User: This Rieske domain-containing protein from an Acidiferrobacteraceae bacterium presents a mix of charged, polar and hydrophobic side chains. How does an antibody Fv cover the greasy patches while satisfying polar groups that must give up water?

Target: MTTELIHIANTTDIEPSGMFRAIINGHAYLVAHIDNEYYCTDDLCTHEDSSLYLGSLHGDCVSCTLHGSRFNLKTGEPLDEPAIEALKTYQVTQDGDKLLINPKPT

Starting Fv: VH: EVQLQESGPGLVKPSQSLSLTCTVTGYSITDWYHWNWLRQLPGNKLEWMGYIDHKGNTYYNPSLKRRISITRDTSKNQFFLQLNSVTTEDTATYYCARHRRSNGQLEFYWGQGTSVTVSS VL: DIQMTQTTSSLSASLGDRVTISCRASQDIVKELNWYQQKPDGTVKLLIYYASNLKSGVPSRFSGSGSGTDYSLTISNLDQDDIATYFCQQLTVNGTTFGGGTKLEIK

Structure prediction before any mutation:
Amino acid sequence: MTTELIHIANTTDIEPSGMFRAIINGHAYLVAHIDNEYYCTDDLCTHEDSSLYLGSLHGDCVSCTLHGSRFNLKTGEPLDEPAIEALKTYQVTQDGDKLLINPKPT
Amino acid sequence: EVQLQESGPGLVKPSQSLSLTCTVTGYSITDWYHWNWLRQLPGNKLEWMGYIDHKGNTYYNPSLKRRISITRDTSKNQFFLQLNSVTTEDTATYYCARHRRSNGQLEFYWGQGTSVTVSS
Amino acid sequence: DIQMTQTTSSLSASLGDRVTISCRASQDIVKELNWYQQKPDGTVKLLIYYASNLKSGVPSRFSGSGSGTDYSLTISNLDQDDIATYFCQQLTVNGTTFGGGTKLEIK
């Protein structure tokens, strides 16, 4: 049991349909507010190491700015070529206004 | 058009409290933004002091320890800085600023700044 | 917290010069780094975001580069309008950290 949880964002950082980027120990995380839930993935696109935070969130999916590859942020699954590797996802726990993650991927 | 304007006394004596007001026009301070105070110390040293969010929660720079308080009055669309127990090292230009952390927006939108001197 | 260091506090250059301003982070910030220009009248504007992305409306003679802990801002073909103080900035979960600033003067 356990891995210590990491404070990754506050709920007030991320409006509905918004995204937040956090850098923790040199690792970039993306947190999204979708359907009143919070989801966390890696921020770097698996295809080109570009930041997904700088892309556009439409529904559950973010578009990478360089190639237009899309990822589902609830599952990490890539939706388009050229990306074929899923994003790592992380379990999010809400403690009041704080959002915490388990840094071990799900 | 969004504008932020700082106001308050330009001279404060050591050991007293510094109190500043940021008046916001064009947007409500209850909108999804962080409402920040920053200061520029002599030698170009910019320091983020803290913010109050759209729900009224506050977050402060640890270097200011327990001397800082940020509050707001939503009916006047204003937020406030109080810095206690000031010394001459608190002489600076003070800025209020608006910031949205979500949706790829990284830019602080700054007020015009107000100069404060701490001197006996 | 992450420390941002600009070791050069003041820089003198001539019109038309190319100048480079450096910024170092105390840990890897994965390009989470912005550059701001503060004019002599105190107004502050964003030039560069995410280390190298030029903000819309900023002249292309400004450019940013770097990764990891080391970042730089380059100003080509220096103009009178570039007399300003330049700051790097990194965002943390609850706030922001600035470098100490580099004041640029025309000699």

Model: Each round tests mutations against the parent, the best design so far. All structures and outcomes here are computer predictions, not laboratory measurements. HC and LC mark the antibody's heavy and light chains, each numbered sequentially; residues without a prefix are the target's.

Initially, the HC loops meet the N10 to P16 stretch, F20 and Y53, while the LC loops cover I8, A9, R21, I23 and L54.

User: What does HC R101W do?

Model: It is predicted to be severely damaging. HC R101, in CDR-H3, lies against F20 and makes a backbone hydrogen bond to Y53. With tryptophan, no reliable binding arrangement emerges, perhaps because the rigid indole cannot fit there.

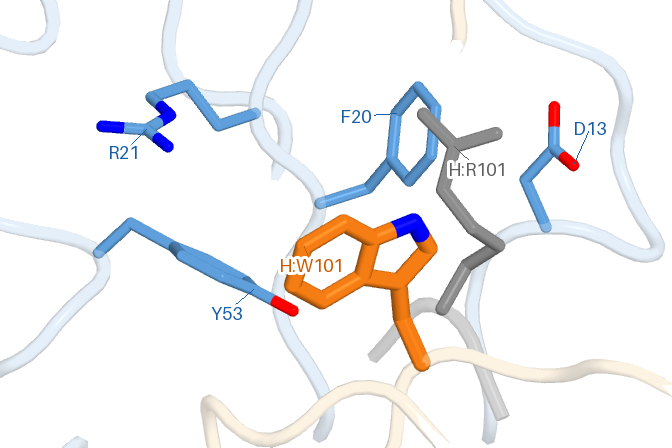
HC R101W near target F20 and Y53, with the old side chain gray, the new one orange and target residues blue. In every panel, a dashed line is a polar contact in that particular model; the text goes by what most predictions agree on, which may be fewer bonds.

User: And LC D28Y with LC Y50S?

Model: The pair comes out far behind in the prediction. In the parent, LC D28 touches G26, and LC Y50 covers R21, S51 and L54. The variant's placement is uncertain, so neither the added ring nor the removed one can be singled out.

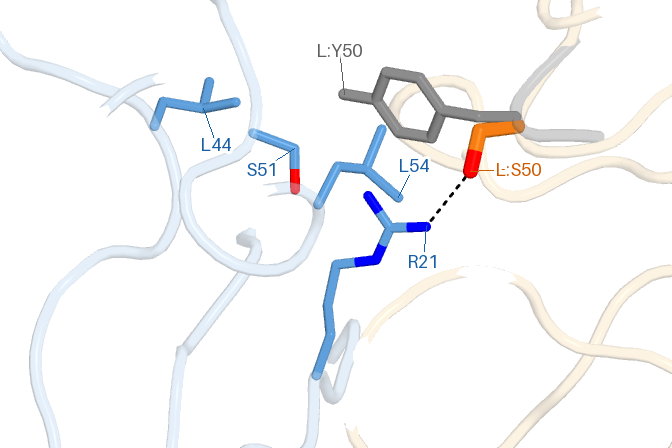
LC Y50S near target R21, S51 and L54.

User: What about HC D53T with LC Y50Q?

Model: This comes out ahead in the prediction and becomes the parent. In CDR-H2, HC T53 still rests against T12, without the aspartate's hydrogen bond. In CDR-L2, LC Q50 retains contact with R21 and L54 and hydrogen-bonds to S51. Glutamine's reach and polar tip may suit this mixed patch, though removing a negative charge near D13 could also help.

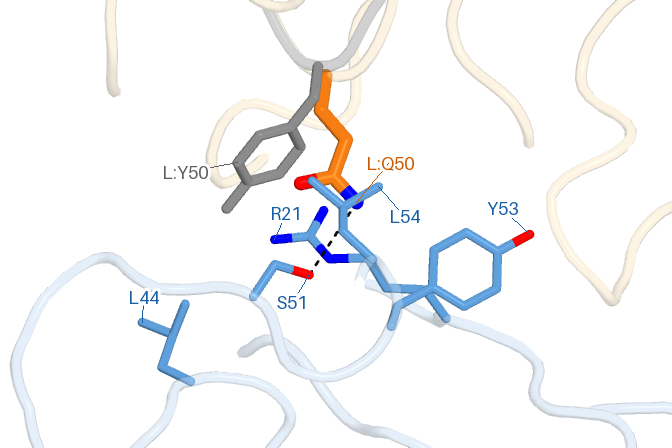
LC Y50Q near target R21, S51 and L54.

User: How do HC H34Y and LC I29L fare?

Model: They are predicted to be strongly damaging. HC H34 hydrogen-bonds to the T12 backbone; tyrosine bonds to N10 and D13 instead, while LC position 29 remains marginal. Elsewhere, HC Y51 gains a bond to N10, but HC N57 loses its bond to D97 and HC R101 its bond to Y53. The larger ring may displace neighbouring loops.

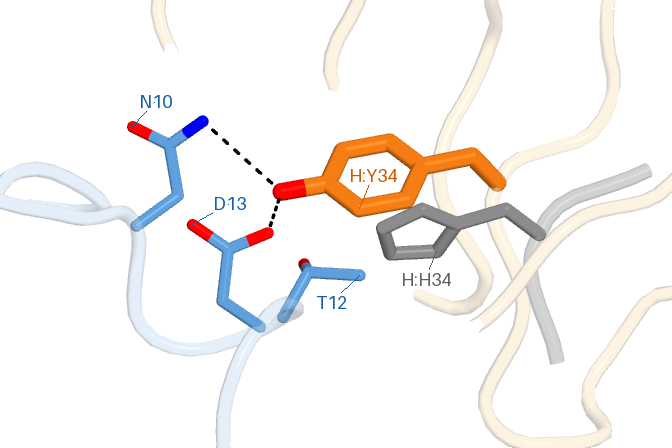
HC H34Y near target N10, T12 and D13.

User: Suppose we combine HC R101P and LC V93L?

Model: The combination is predicted to be advantageous, and is carried forward. HC P101 preserves the F20 contact and Y53 backbone bond, and also touches D13. Nearby, HC S102 and HC Q105 gain hydrogen bonds to M19 and Y53, respectively. In CDR-L3, LC L93 covers H7, I8 and A9, as valine did. Proline may brace its loop and leucine may fit more snugly, but their contributions cannot be separated.

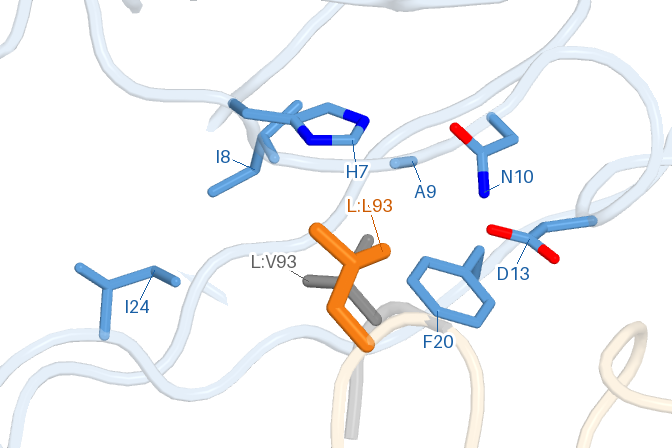
LC V93L near target H7, I8 and A9.

User: What happens with HC H34Y and HC P101A?

Model: The prediction puts them behind the parent. Tyrosine keeps histidine's bond to D13 but loses the one to the T12 backbone. Alanine keeps the Y53 bond but gives up packing against D13 and F20, and the bonds from HC S102 and HC Q105 disappear. Either mutation could be responsible.

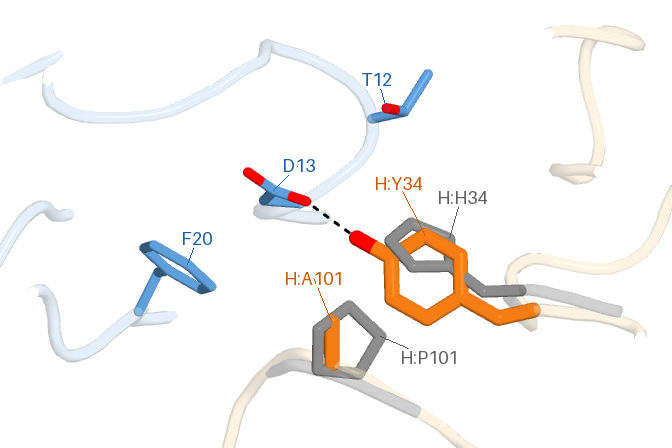
HC P101A and HC H34Y near target T12, D13 and F20.

User: And HC N57P?

Model: It is predicted to be tolerated, with no clear gain, so the parent stays. Asparagine hydrogen-bonds to D97, whereas proline only grazes it. That bond seems dispensable, perhaps because water can replace it.

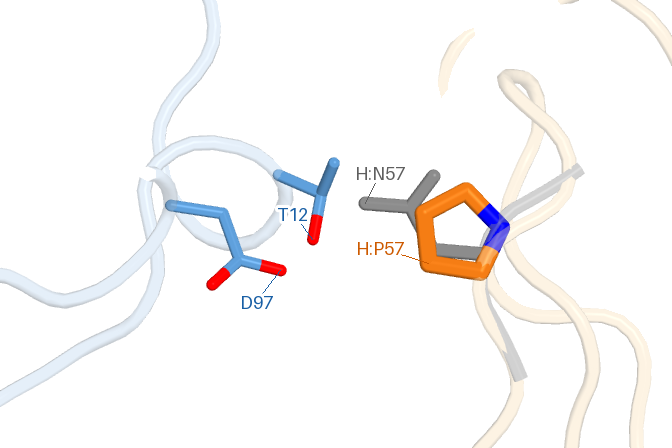
HC N57P near target T12 and D97.

User: What does HC L106N change?

Model: It comes out ahead in the prediction, giving a new parent. Leucine leans on Y53, while asparagine hardly reaches it. HC S102 trades packing against E15 for a hydrogen bond, and both it and HC N103 lose their bonds to M19. These contacts do not readily explain the gain; CDR-H3 may settle differently.

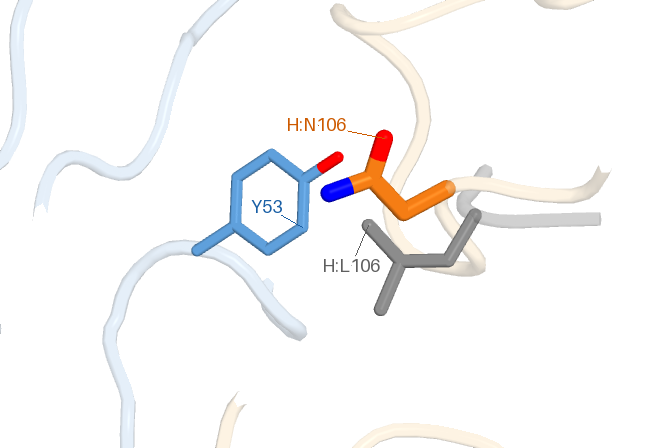
HC L106N beside target Y53.

User: How about LC V30A with LC N53S?

Model: Together they are predicted to be damaging. In CDR-L1, alanine retains valine's backbone bond to R21 and contact with I23, but no longer reaches G26 or A28. LC position 53 merely brushes L54 either way, making lost hydrophobic packing the likelier cause.

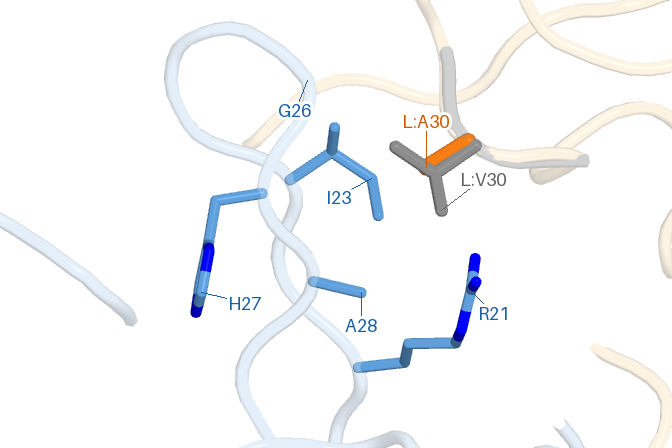
LC V30A near target R21, I23, G26 and A28.

User: And HC G104L?

Model: That falls far behind in the prediction. Leucine presses against Y53 and L54, which glycine only skims, but HC P101 loses its F20 contact and Y53 bond, and HC S102 its E15 bond. The loop probably needs glycine's small size or backbone freedom.

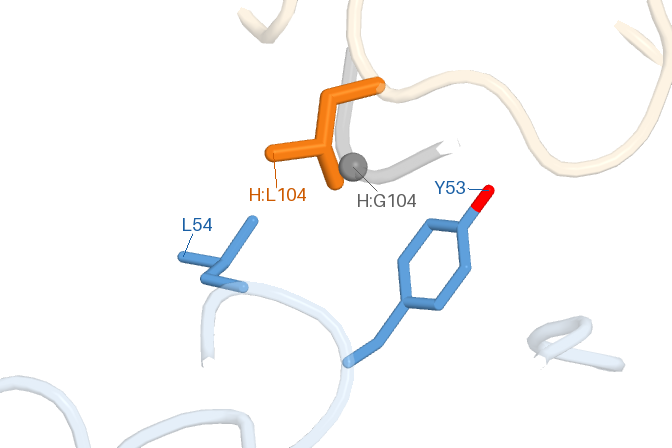
HC G104L near target Y53 and L54.

User: What about HC W32R plus HC S102Y?

Model: The predicted damage is severe. In CDR-H1, HC W32 spans T12, I14, E15 and P16 and hydrogen-bonds to the T12 backbone, while HC S102 bonds to E15. The variant has no dependable modelled position. Losing the broad indole or crowding the serine's site could explain this.

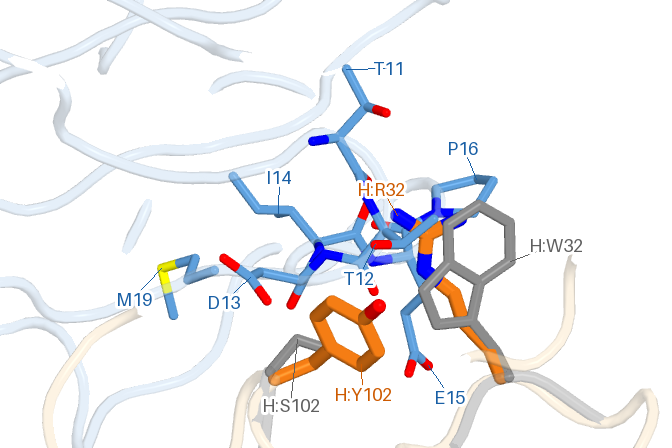
HC W32R and HC S102Y, laid onto the parent's pose, near target T12, I14, E15 and P16.

User: Does HC Q105E matter?

Model: It is predicted to be neutral and is not kept. Glutamine only grazes Y53 in this parent, and glutamate makes no lasting contact, so its charge probably faces water. HC S102 shifts its bonding to the backbone of D13 and E15.

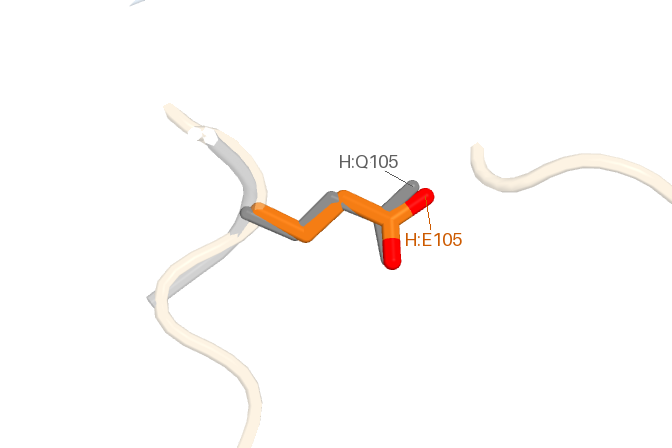
HC Q105E, with no target residue close enough to draw.

User: And HC N103Y with LC I29L?

Model: They come out level in the prediction, leaving the parent unchanged. HC position 103 bonds to Y53 through its backbone, which tyrosine preserves, and LC position 29 stays at the fringe of R21 and I23. This points to HC H34Y as the likelier problem in the earlier pairing with LC I29L.

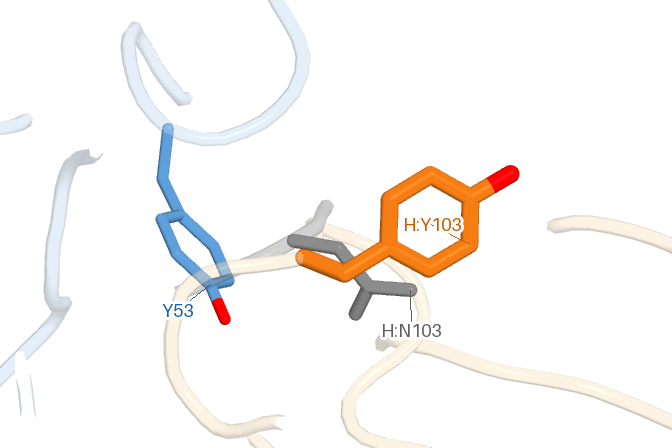
HC N103Y beside target Y53.

User: What of HC N57L and HC R100K?

Model: Both together are predicted to be tolerated, without displacing the parent. Leucine replaces the D97 hydrogen bond with packing, and lysine maintains arginine's salt bridge to E15, although HC S102 loses its bond there. Either positive side chain appears to serve.

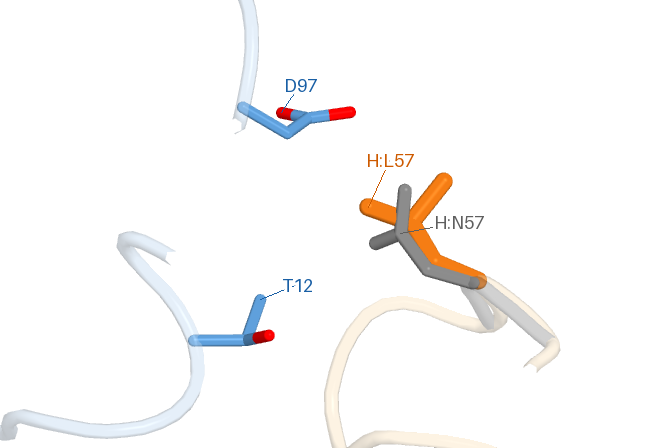
HC N57L near target T12 and D97.

User: How about HC Y51N with HC T53R?

Model: The prediction is essentially unchanged, and so is the parent. HC position 51 loses its faint contact with N10 and D13. Arginine keeps threonine's packing on T12, adding a hydrogen bond there and a salt bridge to D13, but HC W32 loses its T12 backbone bond. Gains and losses may cancel.

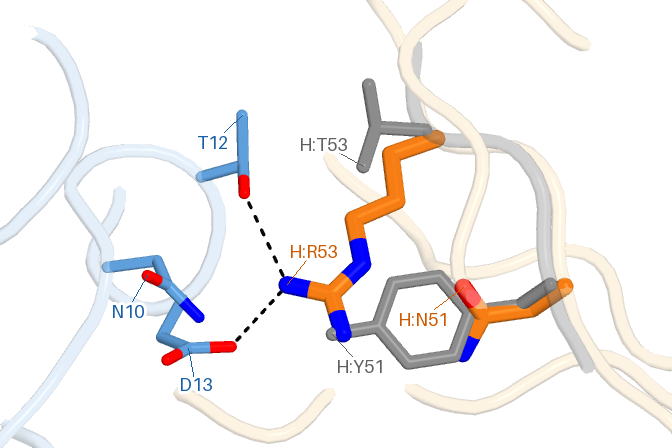
HC T53R and HC Y51N near target N10, T12 and D13.

User: And HC W32Y with LC E32L?

Model: These come out far behind in the prediction. Tyrosine still touches E15 and P16 but loses tryptophan's hold on T12 and I14. Leucine keeps the I23 contact but cannot form glutamate's salt bridge to R21. Both losses plausibly matter.

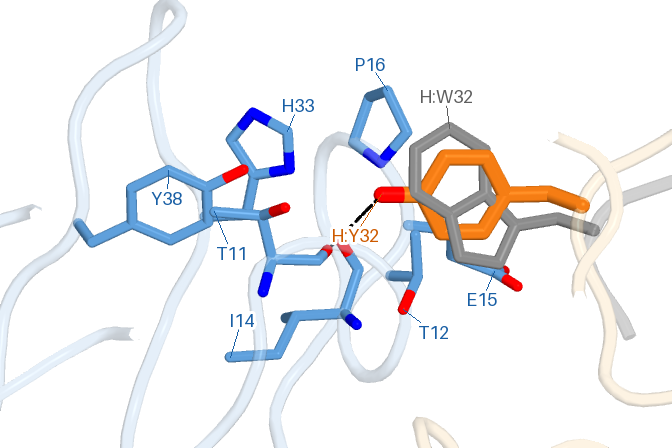
HC W32Y near target T12, I14, E15 and P16.

User: Which design is best overall?

Model: The one carrying HC D53T, R101P and L106N with LC Y50Q and V93L. It comes out far ahead of the start in the prediction, with a confidently modelled interface.

Final Fv: VH: EVQLQESGPGLVKPSQSLSLTCTVTGYSITDWYHWNWLRQLPGNKLEWMGYITHKGNTYYNPSLKRRISITRDTSKNQFFLQLNSVTTEDTATYYCARHRPSNGQNEFYWGQGTSVTVSS VL: DIQMTQTTSSLSASLGDRVTISCRASQDIVKELNWYQQKPDGTVKLLIYQASNLKSGVPSRFSGSGSGTDYSLTISNLDQDDIATYFCQQLTLNGTTFGGGTKLEIK

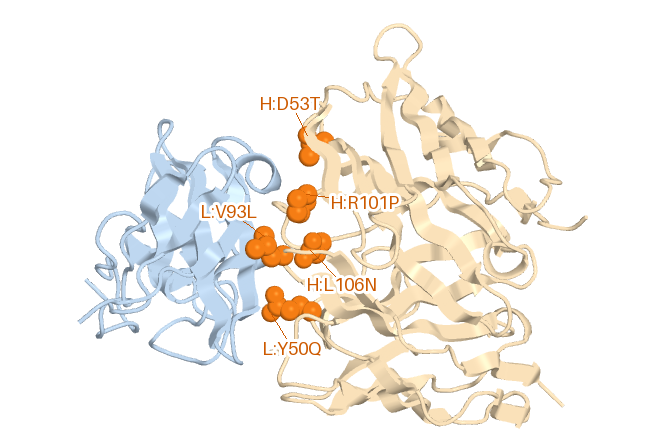
The final complex, with the target pale blue, the binder pale orange and side chains that differ from the start as orange spheres.

User: So what does this target want from a binder?

Model: Along T12 to P16, the predictions favor a broad indole at HC 32, a compact hydrogen-bonding histidine at HC 34, and a positive charge at HC 100 facing E15. Around F20 and Y53, they favor proline at HC 101, glycine at HC 104 and asparagine over leucine at HC 106.

On the other chain, they favor an acid at LC 32 opposite R21, glutamine at LC 50 reaching S51, and branched hydrophobes at LC 30 and LC 93 covering the I23 and I8 patches. Many of these preferences come from paired mutations, so they remain inferences.

HC 57, 103 and 105 appear permissive. The predictions argue against large side chains at HC 101 or 104, against shrinking HC W32 or LC V30, and against new contacts that cost neighbouring loops their grip.